The target was a DUF732 domain-containing protein from an unclassified Arthrobacter.

Target sequence: MKKLTASLAALTILLATGCSSSPKAEAPPASTAAAASTIPKPDAAQETNLRSELAKINPLFDNEKSVDNSRNQCSSILGESPDDKLITSAKTRFTGGQVTSVSDVEAQQIIDVIKANGFCKA

Starting minibinder: QQQQQQQMQQQFQQQLKQLYAETYKQNKKVIRKIAKKSGGGGISEEEFEKQVEQHTEESVQSEYESMQEKMQQKMKKQQKKQKKKKKKKKQ

A model of the two together, with the target as the first chain:
Amino acid sequence: MKKLTASLAALTILLATGCSSSPKAEAPPASTAAAASTIPKPDAAQETNLRSELAKINPLFDNEKSVDNSRNQCSSILGESPDDKLITSAKTRFTGGQVTSVSDVEAQQIIDVIKANGFCKA
Amino acid sequence: QQQQQQQMQQQFQQQLKQLYAETYKQNKKVIRKIAKKSGGGGISEEEFEKQVEQHTEESVQSEYESMQEKMQQKMKKQQKKQKKKKKKKKQ
């Protein structure tokens, strides 16, 4: 008989101690070499601008998921996907939840915002 | 009814595998371009592959959530359509 219940006990211990963890700026900074070799990620100021500009296209884009979607779209931009594929992927990525559809015009506006933000650079 | 859900889950798992493979390929290409532009300095092949896998998992997680939402909407539409057909046949 295989005992798979041991992992549930570890979860209970985490709940008992999680409240006393140290707050504040515990996120380690990305090293310069890692940033140069990784898919671009917006910093805090770039994220704020990105969410603000995307919200002008659709107010429902002012969220963290839209930032994640923009980073994935940036990978397609830097990967030199053809323009028609960039439109299709932007529509697919940004459609979801309360956003029921994204037009070709809106998709192009999303791509333009990502390019103008400055985070999406090789 | 449960078998139909299992078939949709299997199709969803297949789409997820395809999404992962395509995303991995794209991220690998992009990370190589970034390393080339930075003068080729920085990371070993082992570190490079780990970064590609990490970014692929992050990308796929975001896409997976969107795919689940779309699949749930499809299932709701299908159930509505089936109820309407049953109502018409009863009359």
């Amino acid at each position: 008989m295989k005992k798979l219940t041991a992992s549930l006990a570890a979860l209970t211990i985490l709940l008992a101690t999680g409240c006393s963890s140290s707050p504040k700026a515990e996120a380690p900074p990305a090293s310069t070499a890692a940033a140069a070799s990784t898919i671009p990620k917006p910093d805090a100021a770039q994220e704020t601008n990105l969410r603000s500009e995307l919200a002008k296209i659709n107010p429902l884009f002012d969220n963290e998921k839209s930032v994640d979607n923009s980073r994935n779209q940036c990978s397609s931009i830097l990967g030199e996907s053809p323009d028609d594929k960039l439109i299709t992927s932007a529509k697919t990525r940004f459609t979801g939840g309360q956003v029921t559809s994204v037009s070709d015009v809106e998709a192009q506006q999303i791509i333009d915002v990502i390019k103008a933000n400055g985070f999406c650079k090789a | 009814q449960q078998q139909q859900q299992q078939q949709m889950q299997q199709q969803f798992q297949q789409q997820l595998k395809q999404l992962y493979a395509e995303t991995y390929k794209q991220n690998k290409k992009v990370i190589r371009k970034i390393a080339k532009k930075s003068g080729g300095g920085g990371i070993s092949e082992e570190e490079f592959e780990k970064q590609v896998e990490q970014h692929t998992e992050e990308s796929v997680q975001s896409e997976y959530e969107s795919m689940q939402e779309k699949m749930q909407q499809k299932m709701k539409k299908q159930q509505k359509k089936q109820k309407k057909k049953k109502k018409k046949k009863k009359q």

Every structure and outcome here is a computer prediction, and none was measured in a lab.

In the first mutant, Q51A+E63R was predicted to reduce binding. Both replacements sat in the binder's second helix, where one shortened a polar side chain and the other reversed a charge. Neither the start nor the mutant had a reliable placement on the target, so contacts could not explain the result. The start remained the working design.

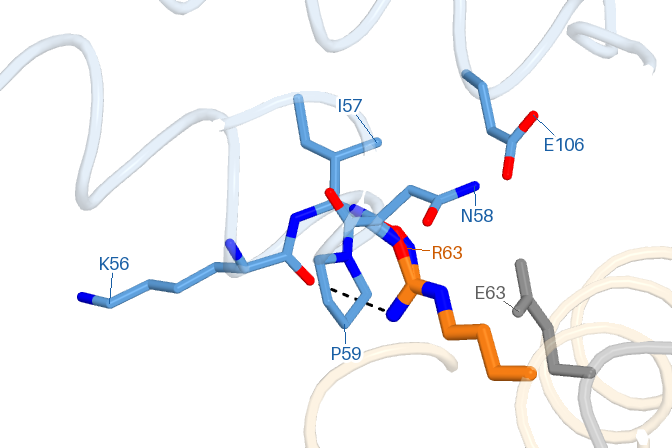
E63R with the old binder overlaid on the new pose, showing the old side chain in gray, the new one in orange and target residues, including K56, N58 and E106, in blue. Throughout, dashed lines are the polar contacts of just the one model drawn; a bond that most other predictions lack is treated as absent in the text.

For G41E+S62D+E63L, modelled binding deteriorated. This mutant put an acid in place of a flexible loop glycine, added another in the second helix and made its neighbor hydrophobic. The pose stayed uncertain, and no single replacement could be blamed.

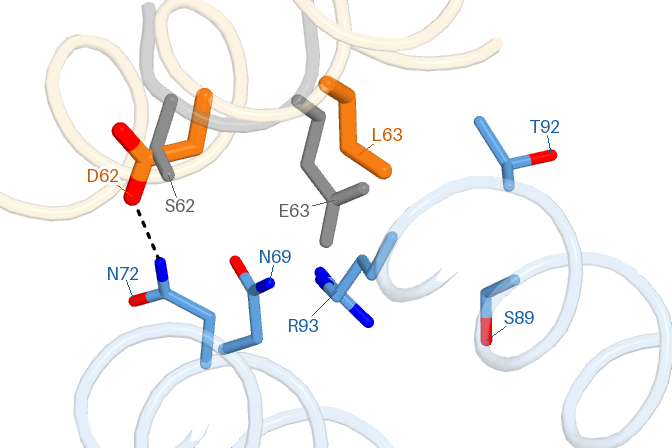
S62D and E63L near target N69, N72 and R93, with the old binder overlaid on the new pose.

The Q26M+E58V mutant was expected to bind less strongly than the working design. Each helix traded a polar side chain for a greasy one. Such groups can help when they find a surface to bury against, but no dependable interface emerged, and the pair was dropped.

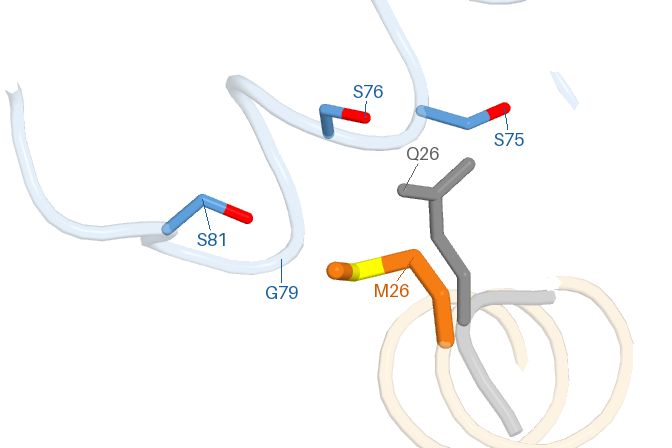
Q26M near target S75, S76 and S81, with the old binder overlaid on the new pose.

With I34K, the binder's predicted grip loosened. A branched hydrophobic residue in the first helix became long and positively charged. As a lone replacement, it suggested that isoleucine suited this position better, though without a settled pose the reason was unclear.

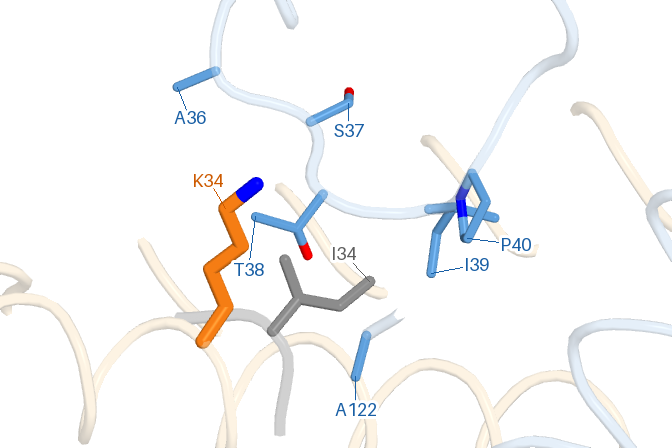
I34K beside target S37, I39, P40 and A122.

The combination I31F+I34F+E58A was computed to destabilize binding. It kept both first-helix positions hydrophobic but gave them bulky rings, and it removed an acid from the second helix. There was still no trustworthy pose to show which change mattered.

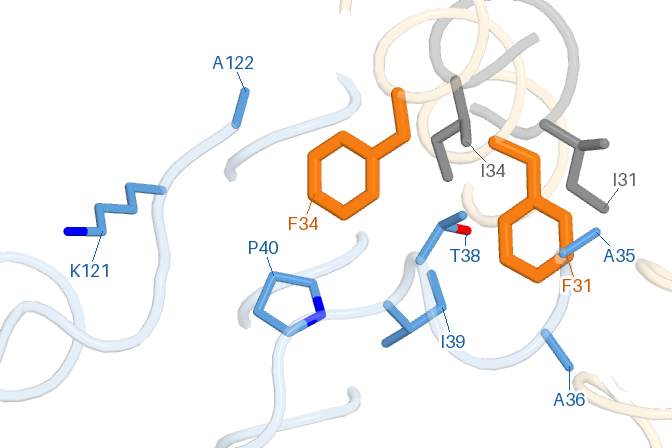
I31F and I34F near target T38, I39, P40 and A122.

In the same starting binder, I31M+I34Y+E63K reduced predicted binding. The isoleucines became a flexible methionine and an aromatic tyrosine, while the binder's position 63 turned positive. The placement remained unresolved, so the start was kept.

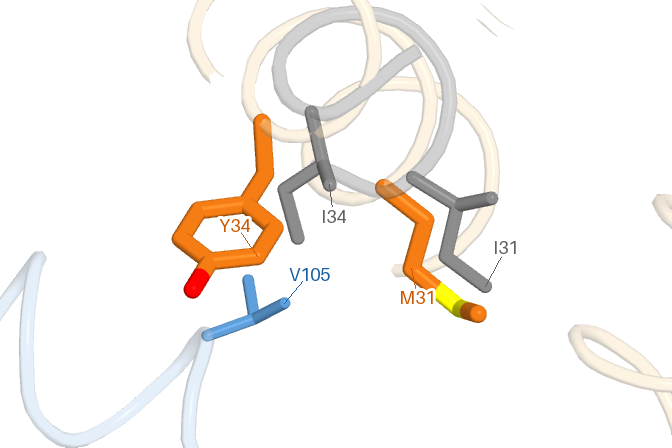
I31M and I34Y with target V105, the old binder overlaid on the new pose.

For H55Q, binding was predicted to improve. The binder now took up a well-defined pose, in which Q55, in the second helix, rested against target I39 and hydrogen-bonded to target R71. Glutamine is more flexible than histidine, and it may have been better able to lay its carbon chain on the isoleucine while offering its amide oxygen to the arginine. This mutant became the working design.

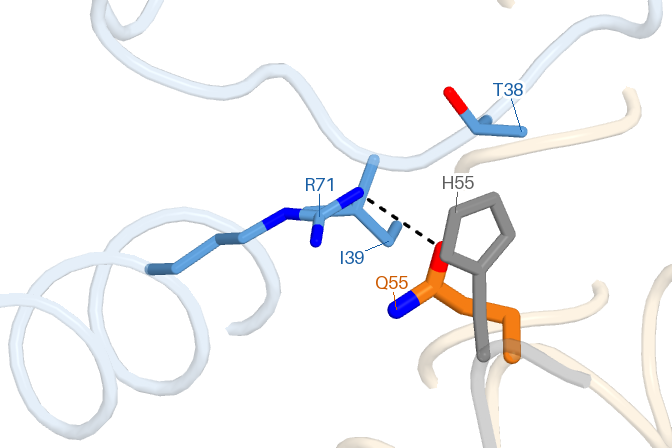
H55Q beside target T38, I39 and R71.

In the model, E69A bound less strongly than the working design. The binder's E69, farther along the second helix, had only grazed G97 in a target loop, yet with alanine there the pose became uncertain. So light a contact hardly explained the loss, although the missing negative charge may have mattered. The glutamate stayed.

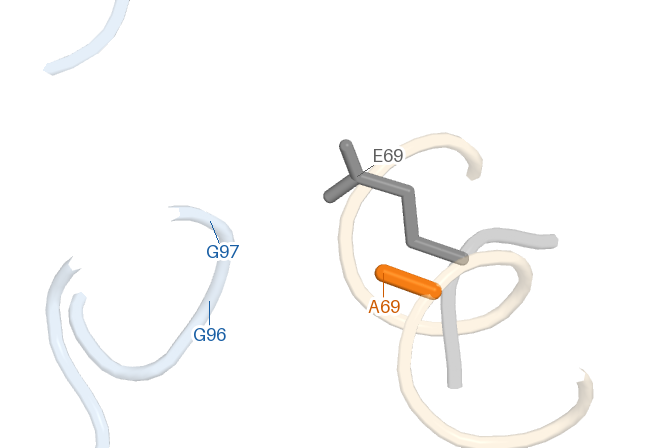
E69A near target G96 and G97.

With Q51I+S66W, the computed grip tightened. Both replacements were in the second helix. The binder's Q51 had brushed target S37, and isoleucine brushed S37 and T38. The binder's S66 had only skimmed target K65, T95 and G96, whereas tryptophan lay against those residues, reached R93 and G97, and hydrogen-bonded to the R93 backbone.

A broad ring can cover a glycine-rich loop, where few side chains get in its way. That made S66W a plausible contributor, but it was never tested alone. Both replacements were carried forward.

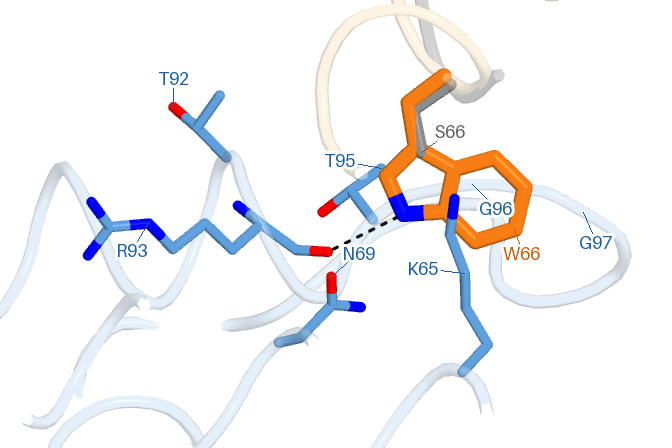
S66W beside target K65, R93, T95, G96 and G97.

The pair V30Y+S62T was predicted to be strongly destabilizing for binding. The binder's V30, in the first helix, had nestled against target I39, S75 and L78. Its S62, in the second, had hydrogen bonds to target N69 and, through backbone, to K65. The mutant lost its defined pose. Tyrosine may have been too large for the valine's niche, though threonine's extra methyl could also have contributed. Neither was kept.

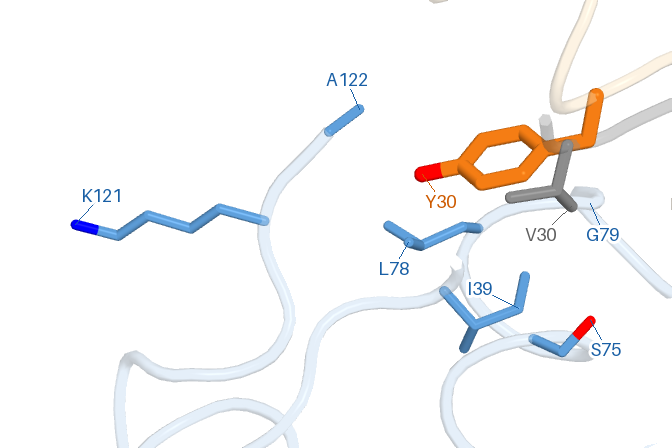
V30Y among target I39, S75 and L78, with the mutant overlaid on the earlier design's pose.

On its own, E63D sharply reduced modelled binding. The binder's E63 had lain against target R93 and formed a salt bridge with it, and with aspartate no reliable pose remained. Aspartate keeps the charge but is a carbon shorter, so reach probably mattered as well as charge. The earlier mutants with arginine, leucine or lysine here had also fared worse, albeit with other replacements and no clear pose. Glutamate was retained.

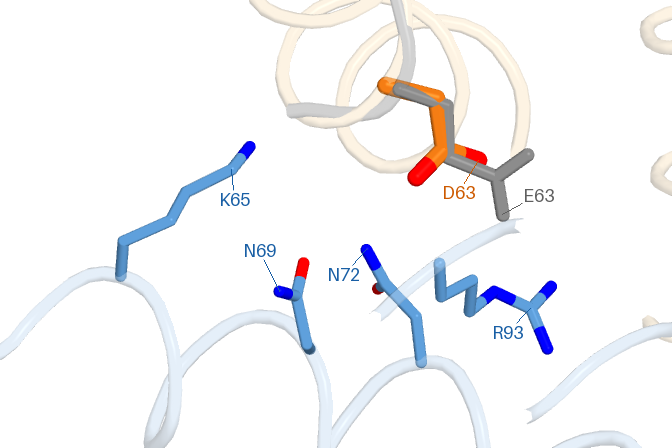
E63D near target K65, N69, N72 and R93.

For I31V+E58D, predicted binding deteriorated. Each replacement trimmed a carbon. The binder's V31 still leaned on target S37, as isoleucine had, but D58 found no lasting partner where E58 had made a salt bridge with target R71. Elsewhere, binder I43 gained contact with target A33, while hydrogen bonds from binder Q26 to target S81 and from binder K37 to the target's A122 backbone disappeared. An acid too short to reach its arginine was a reasonable explanation, though not an isolated one. The working design stood.

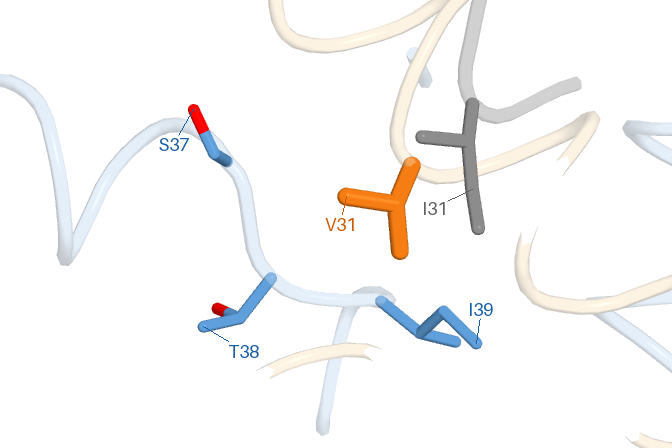
I31V beside target S37, T38 and I39.

The Q26N+W66N+M67L mutant was expected to bind more strongly than the working design. The binder's Q26 had rested on target S75 and S76, with hydrogen bonds to S81 and the S75 backbone. The shorter asparagine concentrated on S75, bonding to both its side chain and its backbone. Binder N66 gave up tryptophan's broad coverage but kept the hydrogen bond to the target's R93 backbone. Position 67 had no persistent target contact as methionine or leucine.

The large ring was therefore dispensable in this combination, and the backbone hydrogen bond shared by tryptophan and asparagine may have been the more useful feature. The replacements were carried forward together, with no way to divide the credit.

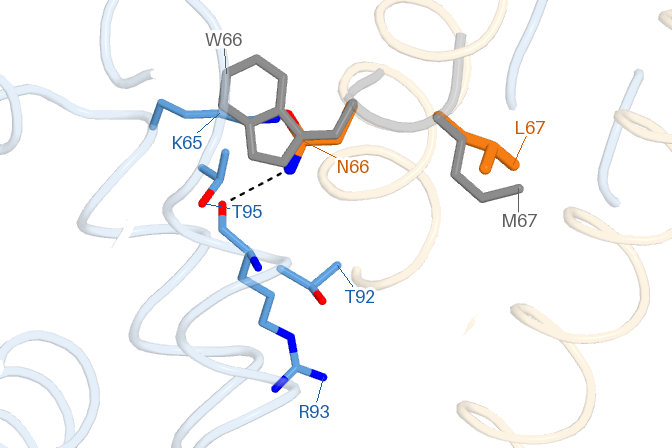
W66N and M67L near target K65, R93 and T95, with the old binder overlaid on the new pose.

With K33R+S59E+S62V, the predicted grip neither tightened nor loosened. In the binder's first helix, R33 kept lysine's hydrogen bond to the target's L78 backbone but lost its salt bridge to E80. Binder E59 kept a backbone hydrogen bond with target N72, swapped serine's side-chain bond there for packing, and bonded to target S75. Binder V62 lay against target D68 in place of serine's hydrogen bonds with K65 and N72.

Elsewhere, binder N66 gained a hydrogen bond to target K65, while binder N27 and E69 lost their contacts with target I39 and G97, respectively. Gains and losses may have cancelled, and the working design was unchanged. Since position 62 accepted a branched side chain here, V30Y looked the likelier cause of the earlier V30Y+S62T result.

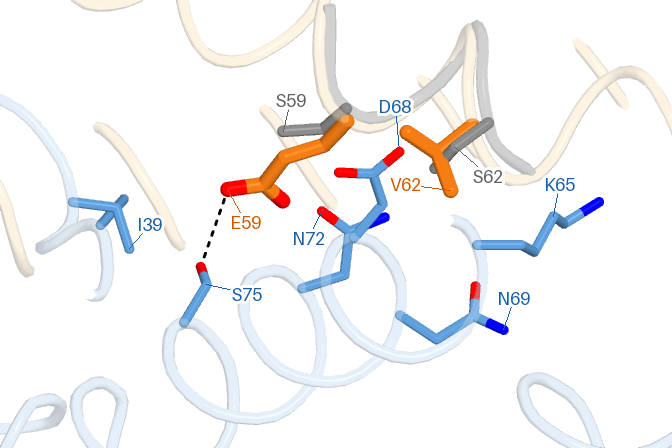
S59E and S62V near target K65, D68, N72 and S75.

The set T23N+S38Q+K87I was computed to stabilize binding. In the first helix, T23 had lacked a regular partner, whereas N23 hydrogen-bonded to target R93. The binder's position 38 only grazed target A36 before and after, and position 87 made no steady contact either way.

The pose also shifted. Binder N26 traded its hydrogen bonds with target S75 for one with S76 and settled against both serines, while binder Q55 lost its bond to target R71. An amide oxygen is a good partner for arginine, so T23N may have helped, but its effect could not be separated from the other replacements or the shift. This mutant became the working design.

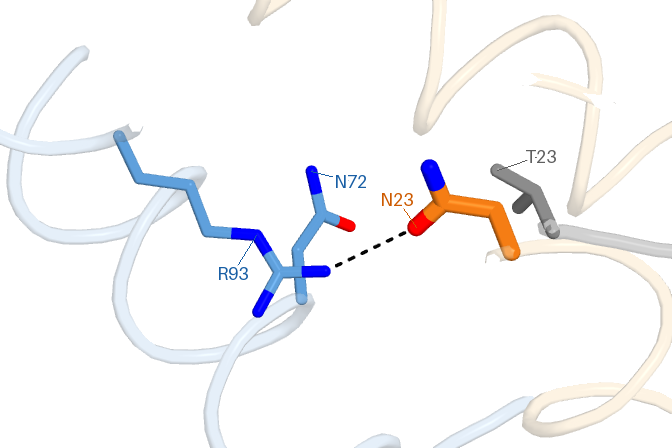
T23N near target N72 and R93.

In this binder, Q73N left predicted binding about the same. Neither amide at this second-helix position held a contact with the target, which probably explained why shortening it mattered little. The glutamine was kept.

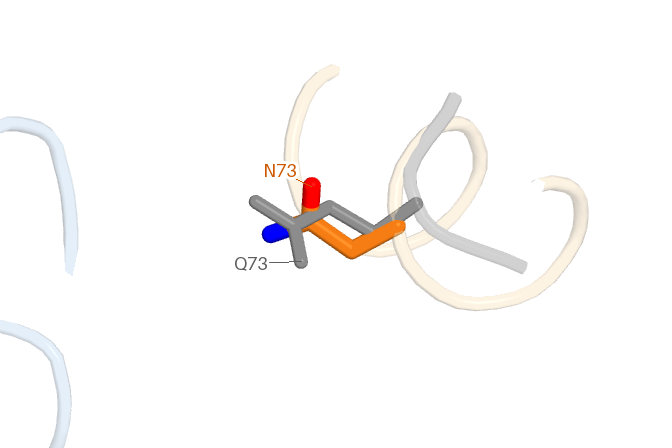
Q73N, with no target residue close enough to be drawn.

For G40L, modelled binding deteriorated badly. The binder's G40, in the loop between the helices, had no lasting target contact, yet leucine left the complex without a dependable pose. Lost contacts at this position could not explain that. Glycine can adopt backbone angles that leucine disfavors, so the replacement may have disturbed the turn that positions the helices, or simply crowded it. It was not kept.

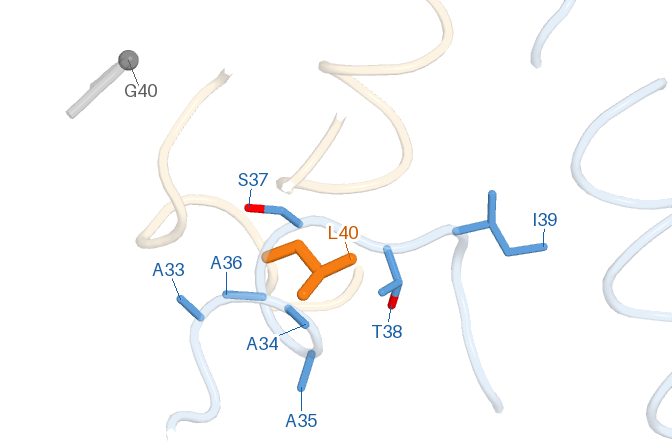
G40L near target residues A33 to I39, with the mutant overlaid on the earlier design's pose.

The best design overall carried T23N+Q26N+S38Q+Q51I+H55Q+S66N+M67L+K87I. It had a confidently modelled interface and was predicted to bind far better than the start.

Final sequence: QQQQQQQMQQQFQQQLKQLYAENYKNNKKVIRKIAKKQGGGGISEEEFEKIVEQQTEESVQSEYENLQEKMQQKMKKQQKKQKKKKIKKKQ

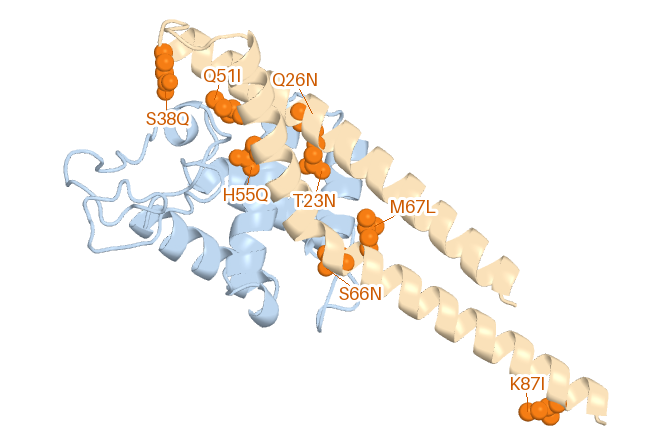
The whole final complex, with the target in pale blue, the binder in pale orange and side chains that differ from the start as orange spheres.

For this target, the predictions favored a modest hydrophobic patch flanked by polar side chains of the right length. The patch used binder V30 on target S75 and L78, I31 on S37 to I39, I34 on P40 and A122, and I51 on S37. Glutamine at binder position 55 lay on target I39 and was the only replacement shown to help by itself.

Along the first helix, the favored design used small amides: N23 for target R93, N26 for S76 and N27 for S75. Binder lysines 29, 33 and 37 reached the target's backbone at G79, L78 and A122, with K33 also pairing with target E80. Along the second helix, serines 59 and 62 bonded to target N72, although a mutant replacing both was tolerated. Binder E63 paired with target R93, binder E65 with target K65, and binder N66 and E69 bonded to the target's backbone from R93 to G97.

The predictions argued most directly against shortening the binder's E63, cutting E69 to alanine, putting lysine at 34 or putting leucine in place of loop G40. On evidence from combined replacements only, they also discouraged aromatic rings at binder positions 30, 31 and 34, and giving up glutamate at 58.